The target is a DUF2442 domain-containing protein from Herbaspirillum, possibly just one domain of it. The binding site spans strand residues such as R29, Q80 and L82... Correction, with the sequences placed first:

The target is a DUF2442 domain-containing protein from Herbaspirillum, possibly just one domain of it.

Target sequence: MRWEVVELKQCGKYALQVRFRDGMEGSVRFLPSFFRGVFAELQDPAQFSRVRLVDGVVTWPGELDLAPDAMHDEIKRNGQWLLA

The binder is a 121-residue nanobody, numbered sequentially rather than by an antibody scheme.

Starting sequence: QVQLVESGGGLVQAGGSLRLSCAASGFTDSIEVVHWYRQAPGKEREWVAAIDMSGGSAHYADSVKGRFTISRDNAKNTVYLQMNSLKPEDTAVYYCNVDLFSSRPGDPDYWGQGTQVTVSA

A model of the two together, with the target as the first chain:
Amino acid sequence: MRWEVVELKQCGKYALQVRFRDGMEGSVRFLPSFFRGVFAELQDPAQFSRVRLVDGVVTWPGELDLAPDAMHDEIKRNGQWLLA
Amino acid sequence: QVQLVESGGGLVQAGGSLRLSCAASGFTDSIEVVHWYRQAPGKEREWVAAIDMSGGSAHYADSVKGRFTISRDNAKNTVYLQMNSLKPEDTAVYYCNVDLFSSRPGDPDYWGQGTQVTVSA
């Protein structure tokens, strides 16, 4: 079953606050080492801020997205997801 | 008033060790992540390591993995950077920085004076 994100807010330069349909909330934070490969352009704050929800998935233009199941697992385990 | 104070820098020979401290005081918002950055003369500031203050998970730049260890003492509101097997390229001013729970896009970065680490050949 795919976990669905129902609320999304940018809460820092490279940080998001999310809430899932099951009510779980947490932060997703991006460490500088994450911005490489297909995600390199998101290090530009203007590009990062274009994040939105598409069908329960945290998404940026260009079909870049974060897996909701991995996000849910990490937030459940650690209270937040630090992407490195 | 909010304050971050770095300490523990100094002069050490290559292969040696130093332990840096980042002491936080005056914060009313929850500190979620503590980072270490460093800046060598004439270079851009480089991210070094981060620790999740609630879960304790640690993350490192590739250049320091296996040599540096970040840790925390929540009772003292202090984060440490244990730097082992130091190399001359680790020479820099080291700064700590925090992510707060309620930080907003565009909030100004605050950088203290840092602590100088010098590694001689």
């Amino acid at each position: 079953m795919r976990w669905e994100v129902v609320e999304l807010k940018q809460c820092g330069k490279y940080a998001l606050q999310v809430r899932f349909r099951d009510g779980m909330e947490g932060s997703v934070r991006f460490l500088p080492s994450f911005f490489r490969g297909v995600f390199a352009e998101l290090q530009d704050p203007a590009q990062f801020s274009r994040v939105r929800l598409v069908d329960g998935v945290v998404t940026w233009p260009g079909e870049l997205d974060l897996a909701p199941d991995a996000m849910h697992d990490e937030i459940k385990r650690n209270g937040q997801w630090l992407l490195a | 008033q909010v304050q971050l104070v770095e300490s523990g820098g100094g002069l050490v020979q290559a292969g040696g060790s130093l332990r840096l401290s980042c002491a936080a005081s005056g914060f009313t918002d929850s500190i979620e992540v503590v980072h270490w950055y460093r800046q060598a003369p004439g270079k851009e500031r480089e991210w070094v390591a981060a620790i999740d203050m609630s879960g304790g998970s640690a993350h490192y730049a590739d250049s320091v993995k296996g040599r540096f260890t970040i840790s925390r003492d929540n009772a003292k509101n202090t984060v440490y950077l244990q730097m082992n097997s130091l190399k001359p390229e680790d020479t820099a001013v080291y700064y700590c920085n925090v992510d707060l729970f309620s930080s907003r896009p565009g909030d100004p970065d605050y950088w203290g004076q840092g602590t100088q680490v010098t590694v001689s050949a």

The site includes target R29, Q80 and L82 on strands, L31 and A84 in loops, and helical P32 and S33. All structures and outcomes here are computed predictions, not measurements. Each variant is compared with the parent sequence, meaning the best design so far.

Is V33W predicted to loosen the binder's hold on the target? Yes, the hold is reduced. Binder V33, in CDR1, rests against target L82, whereas the tryptophan variant has no reliable pose. The large ring probably lacks room.

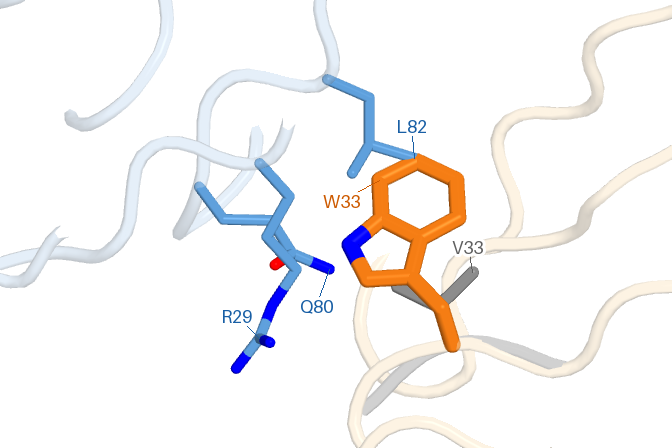
V33W overlaid on the parent's pose near target R29, Q80 and L82, with the old side chain gray, the new one orange and target residues blue. These views use one predicted model apiece and draw its polar contacts as dashes; the text goes by what most predictions agree on, which may be fewer bonds.

What is the predicted effect of S103T with P105T? Neutral. In CDR3, T103 only grazes target C11 and Q17, while T105 gains a hydrogen bond to the backbone of target Q10. Binder E32 and D52 lose their hydrogen bonds to target Q80, perhaps cancelling that gain. The parent sequence stays.

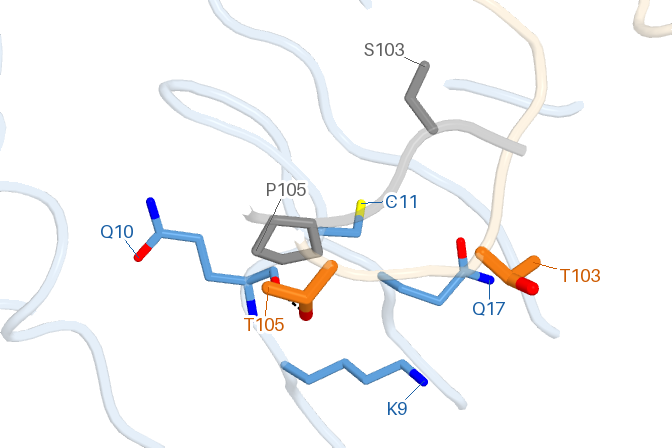
S103T and P105T near target K9, Q10, C11 and Q17, with the parent overlaid on the new pose.

What is the expected affinity change for D99E with P108D? An increase. In CDR3, D99 hardly reaches target R29, but the longer glutamate forms a salt bridge with it. Position 108 makes no lasting contact either way, so the bridge is the likelier cause, though neither change is tested alone. Both carry forward.

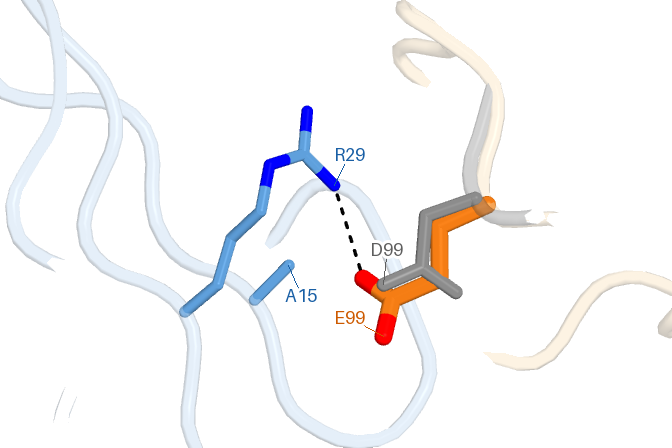
D99E beside target A15 and R29.

Is H35E with A50F expected to enhance or reduce affinity? To reduce it sharply. Binder H35 in CDR1 brushes target L31, and A50 in CDR2 sits against it. The variant cannot be placed with confidence. A charge beside leucine, a bulky ring replacing a methyl, or both could be responsible.

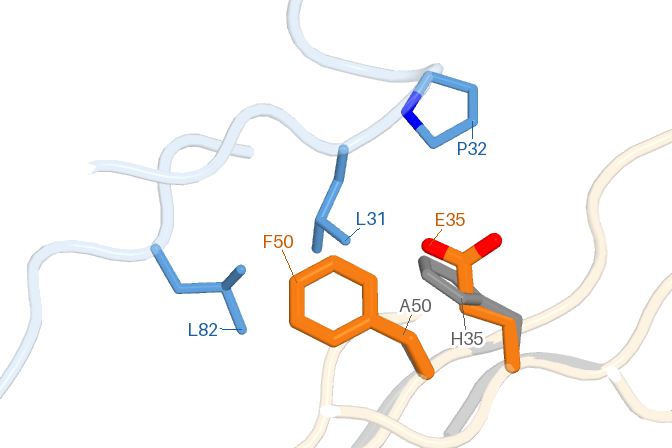
H35E and A50F overlaid on the parent's pose near target L31, P32 and L82.

Is V33W with H59L predicted to bind worse than the parent sequence? Yes, far worse. The parent's V33 contacts target L82, and its CDR2 residue H59 lies against target L31 and A84. No dependable pose emerges. Since V33W is unfavorable alone, leucine's share is unclear.

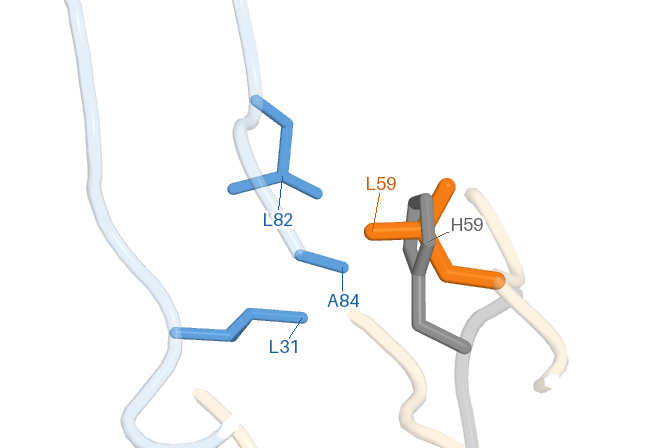
H59L near target L31, L82 and A84.

Does S54T with F101D weaken the modelled hold? No, it becomes firmer. In CDR2, S54 only skims target N78 and Q80, whereas T54 hydrogen-bonds to the N78 backbone. CDR3 position 101 remains at the fringe of target R29, whose positive charge may suit aspartate. Both changes join the parent sequence, their contributions unseparated.

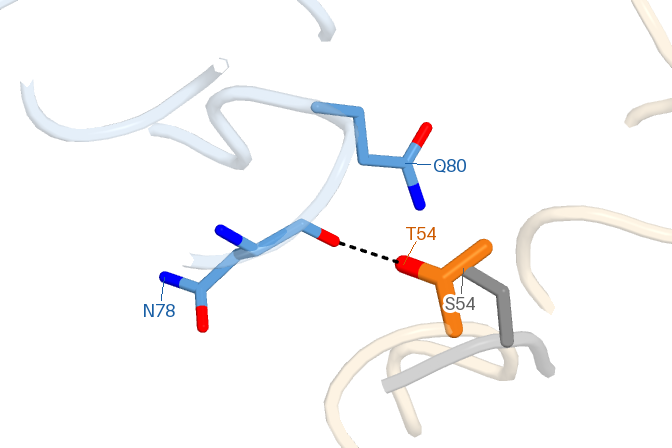
S54T beside target N78 and Q80.

How does E99W affect predicted binding? Negatively, and by a lot. Tryptophan presses against target R29, L31 and L82 but gives up the salt bridge. The pose shifts: binder D108 pairs with R29 and P105 meets target C11, while binder E32 loses its contacts with R29 and Q80, and D52 leaves L82. The added surface apparently cannot replace the original arrangement.

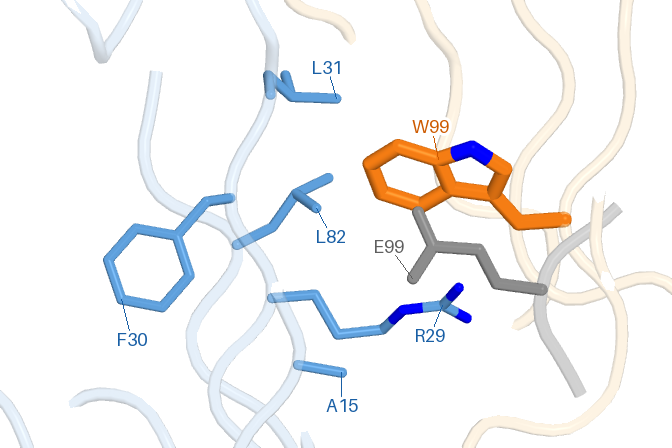
E99W among target A15, R29, F30, L31 and L82.

What affinity change is expected for T54N? An increase. N54 gives up threonine's backbone hydrogen bond and only brushes target N78 and Q80, but binder D52 and the G55 backbone now hydrogen-bond to N78. The benefit seems to come through these neighbors. N54 is kept.

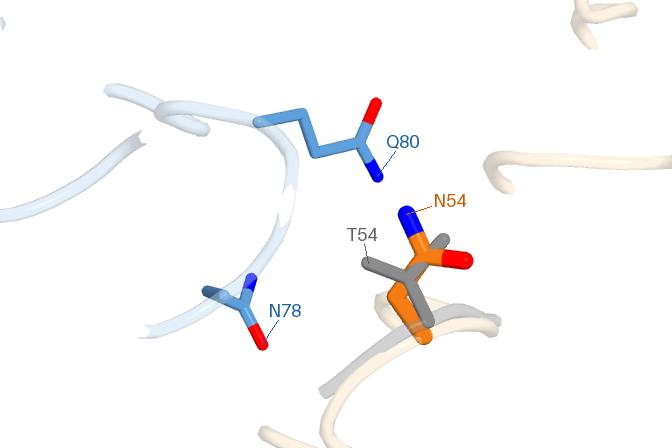
T54N beside target N78 and Q80.

Should S103D with R104E enhance or reduce predicted affinity? Neither. D103 forms a salt bridge with target K9 where serine had no stable contact, and position 104 still just grazes target C11. An exposed ion pair may gain little over contact with water. Neither change is kept.

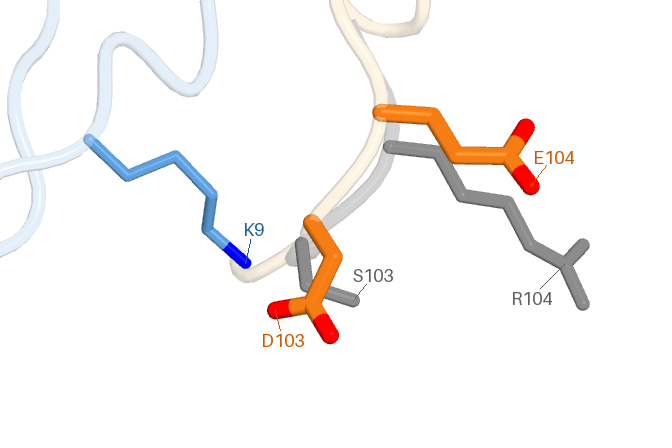
S103D and R104E near target K9.

Is H59N with D101N a poorer predicted binder than the parent sequence? Yes, much poorer, with no trustworthy pose. The changes remove the binder's ring against target L31 and A84 and a negative charge near target R29. Either loss could matter.

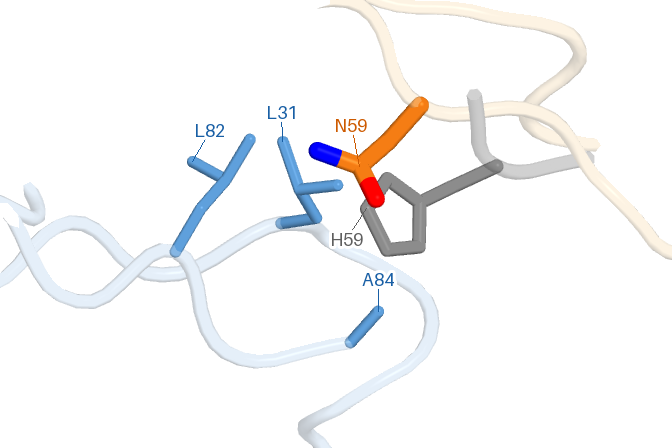
H59N near target L31, L82 and A84.

Does E99W with S103Y lessen the predicted hold? Yes, greatly. Binder S103 has no regular contact to lose, but E99 supplies the salt bridge to target R29. The pose becomes uncertain, and E99W's earlier result suggests it could account for the drop.

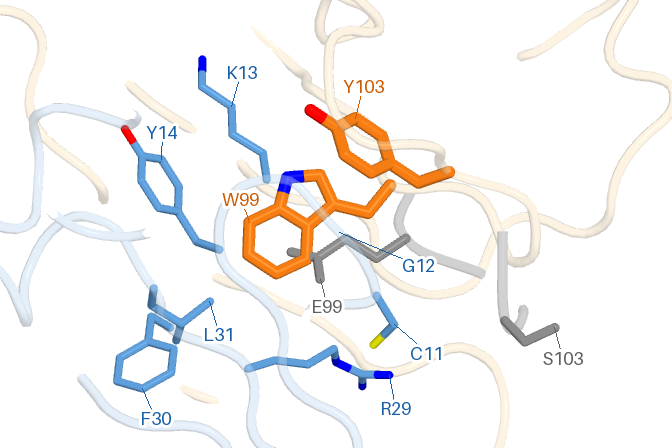
E99W and S103Y near target C11, K13, Y14, R29 and L31.

What is the computed effect of R104M with D108L on binding? Strongly negative. Binder R104 and D108 only skim target C11 and K13 respectively, and their hydrophobic replacements make no steady contact. Binder D52 and G55 also lose their hydrogen bonds to target N78. The local contacts do not explain so large a fall.

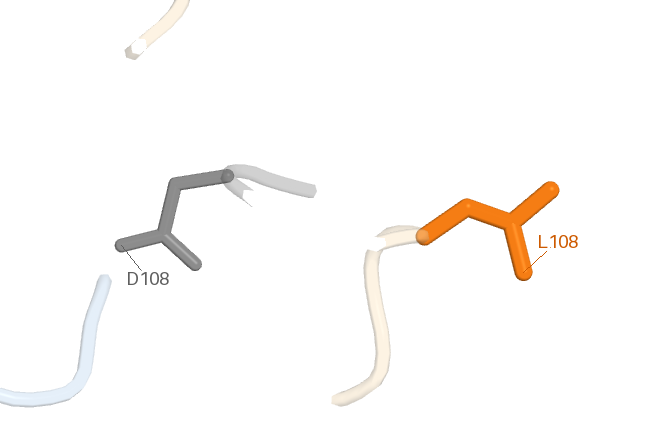
D108L, with the parent overlaid on the new pose and no target residue close enough to draw.

How is affinity expected to change with D52S? A large decrease. In CDR2, D52 hydrogen-bonds to target N78 and Q80 and lies against Q80 and L82. Serine retains only the Q80 bond. Binder E32 and G55 lose their backbone hydrogen bonds too, and V33 leaves L82, suggesting that aspartate organizes this whole patch.

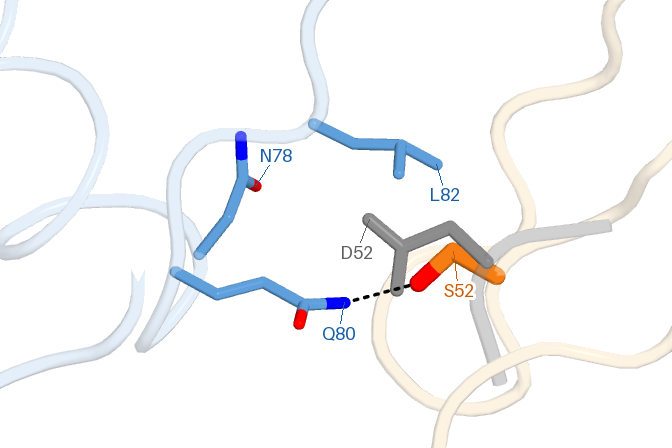
D52S beside target N78, Q80 and L82.

Is E32Y with H59W expected to raise or lower affinity? To lower it greatly. In CDR1, E32 leans on target R29 and makes a backbone hydrogen bond to target Q80, while binder H59 covers target L31 and A84. With two larger aromatics, no convincing pose remains, possibly through crowding or the lost charge.

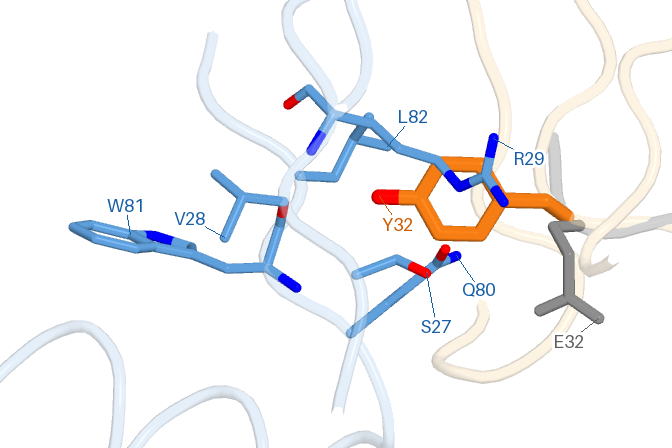
E32Y overlaid on the parent's pose near target R29, Q80, W81 and L82.

Is G55A with R104E predicted to fall behind the parent sequence? No, it is better. In CDR2, A55 nestles against target N78 in place of glycine's backbone hydrogen bond. Binder N54 gains a bond to the N78 backbone, while D52 loses its bond to that residue. E104 makes no lasting contact, so alanine is the more plausible contributor, without proof. Both carry forward.

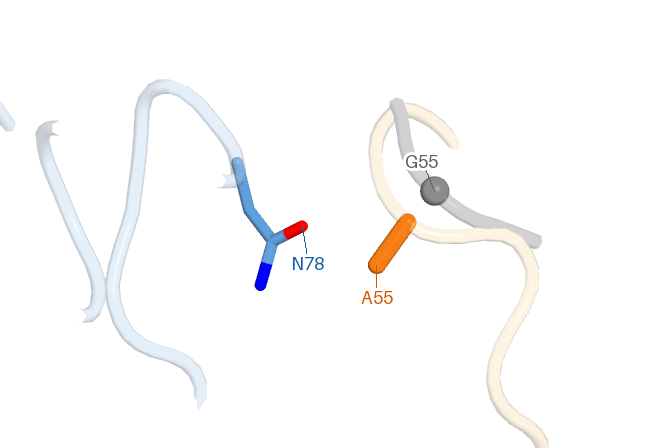
G55A beside target N78.

Does A50K with A55S slacken the modelled grip? Yes, severely, leaving no credible pose. The binder's alanines sit against target L31 and N78 respectively. A long, charged lysine seems ill suited to the leucine, although serine may also contribute.

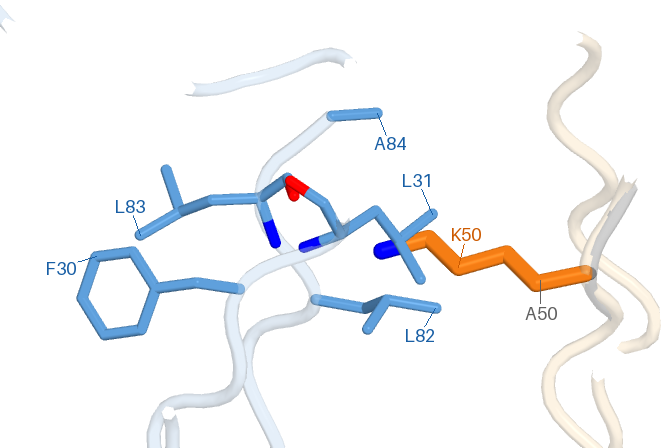
A50K overlaid on the parent's pose near target F30, L31, L82 and A84.

What does V33W with S102R do to predicted binding? It harms it badly. Binder V33 contacts target L82, and CDR3 residue S102 merely brushes target C11. As in every V33W variant, the pose is unresolved, so little can be said about arginine.

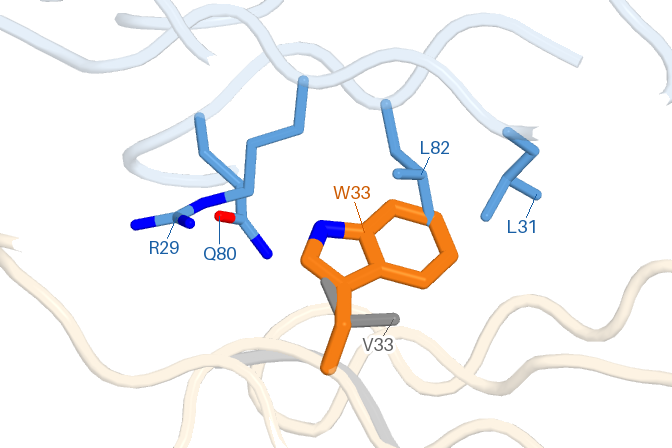
V33W overlaid on the parent's pose near target R29, L31, Q80 and L82.

The best design carries S54N, G55A, D99E, F101D, R104E and P108D. It is predicted to bind far better than the start, with moderate confidence in its interface.

Final sequence: QVQLVESGGGLVQAGGSLRLSCAASGFTDSIEVVHWYRQAPGKEREWVAAIDMNAGSAHYADSVKGRFTISRDNAKNTVYLQMNSLKPEDTAVYYCNVELDSSEPGDDDYWGQGTQVTVSA

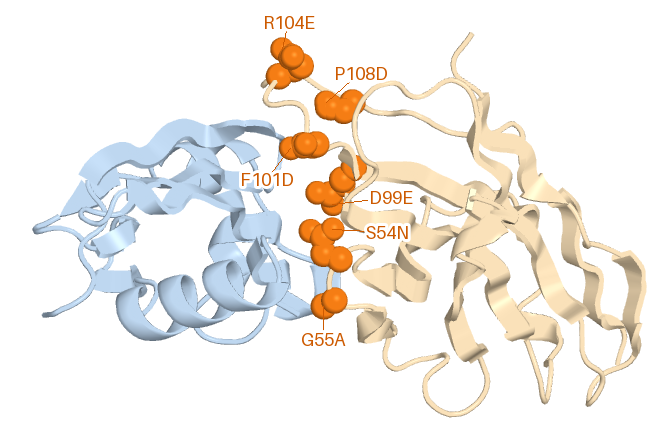
The final complex, with the target pale blue, the binder pale orange and the changed side chains as orange spheres.

The predictions favor compact binder side chains on the target's hydrophobic patch: V33 against L82 and A50 against L31. Binder H59 adds contact with target L31 and A84, and framework W47 covers target L31, P32 and S33.

Around that patch, they favor acidic and polar partners. Target R29 takes a salt bridge from binder E99, contact from E32 and a backbone hydrogen bond from L100. Target Q80 bonds to binder D52 and the E32 backbone, target N78 suits binder N54 and A55, and target R36 pairs with framework D62.

They disfavor tryptophan at binder positions 33 and 99 and serine at 52. Enlarging A50 or replacing H59 also looks risky, though only paired changes support this. New polar contacts with target K9 or Q10 bring no net predicted gain.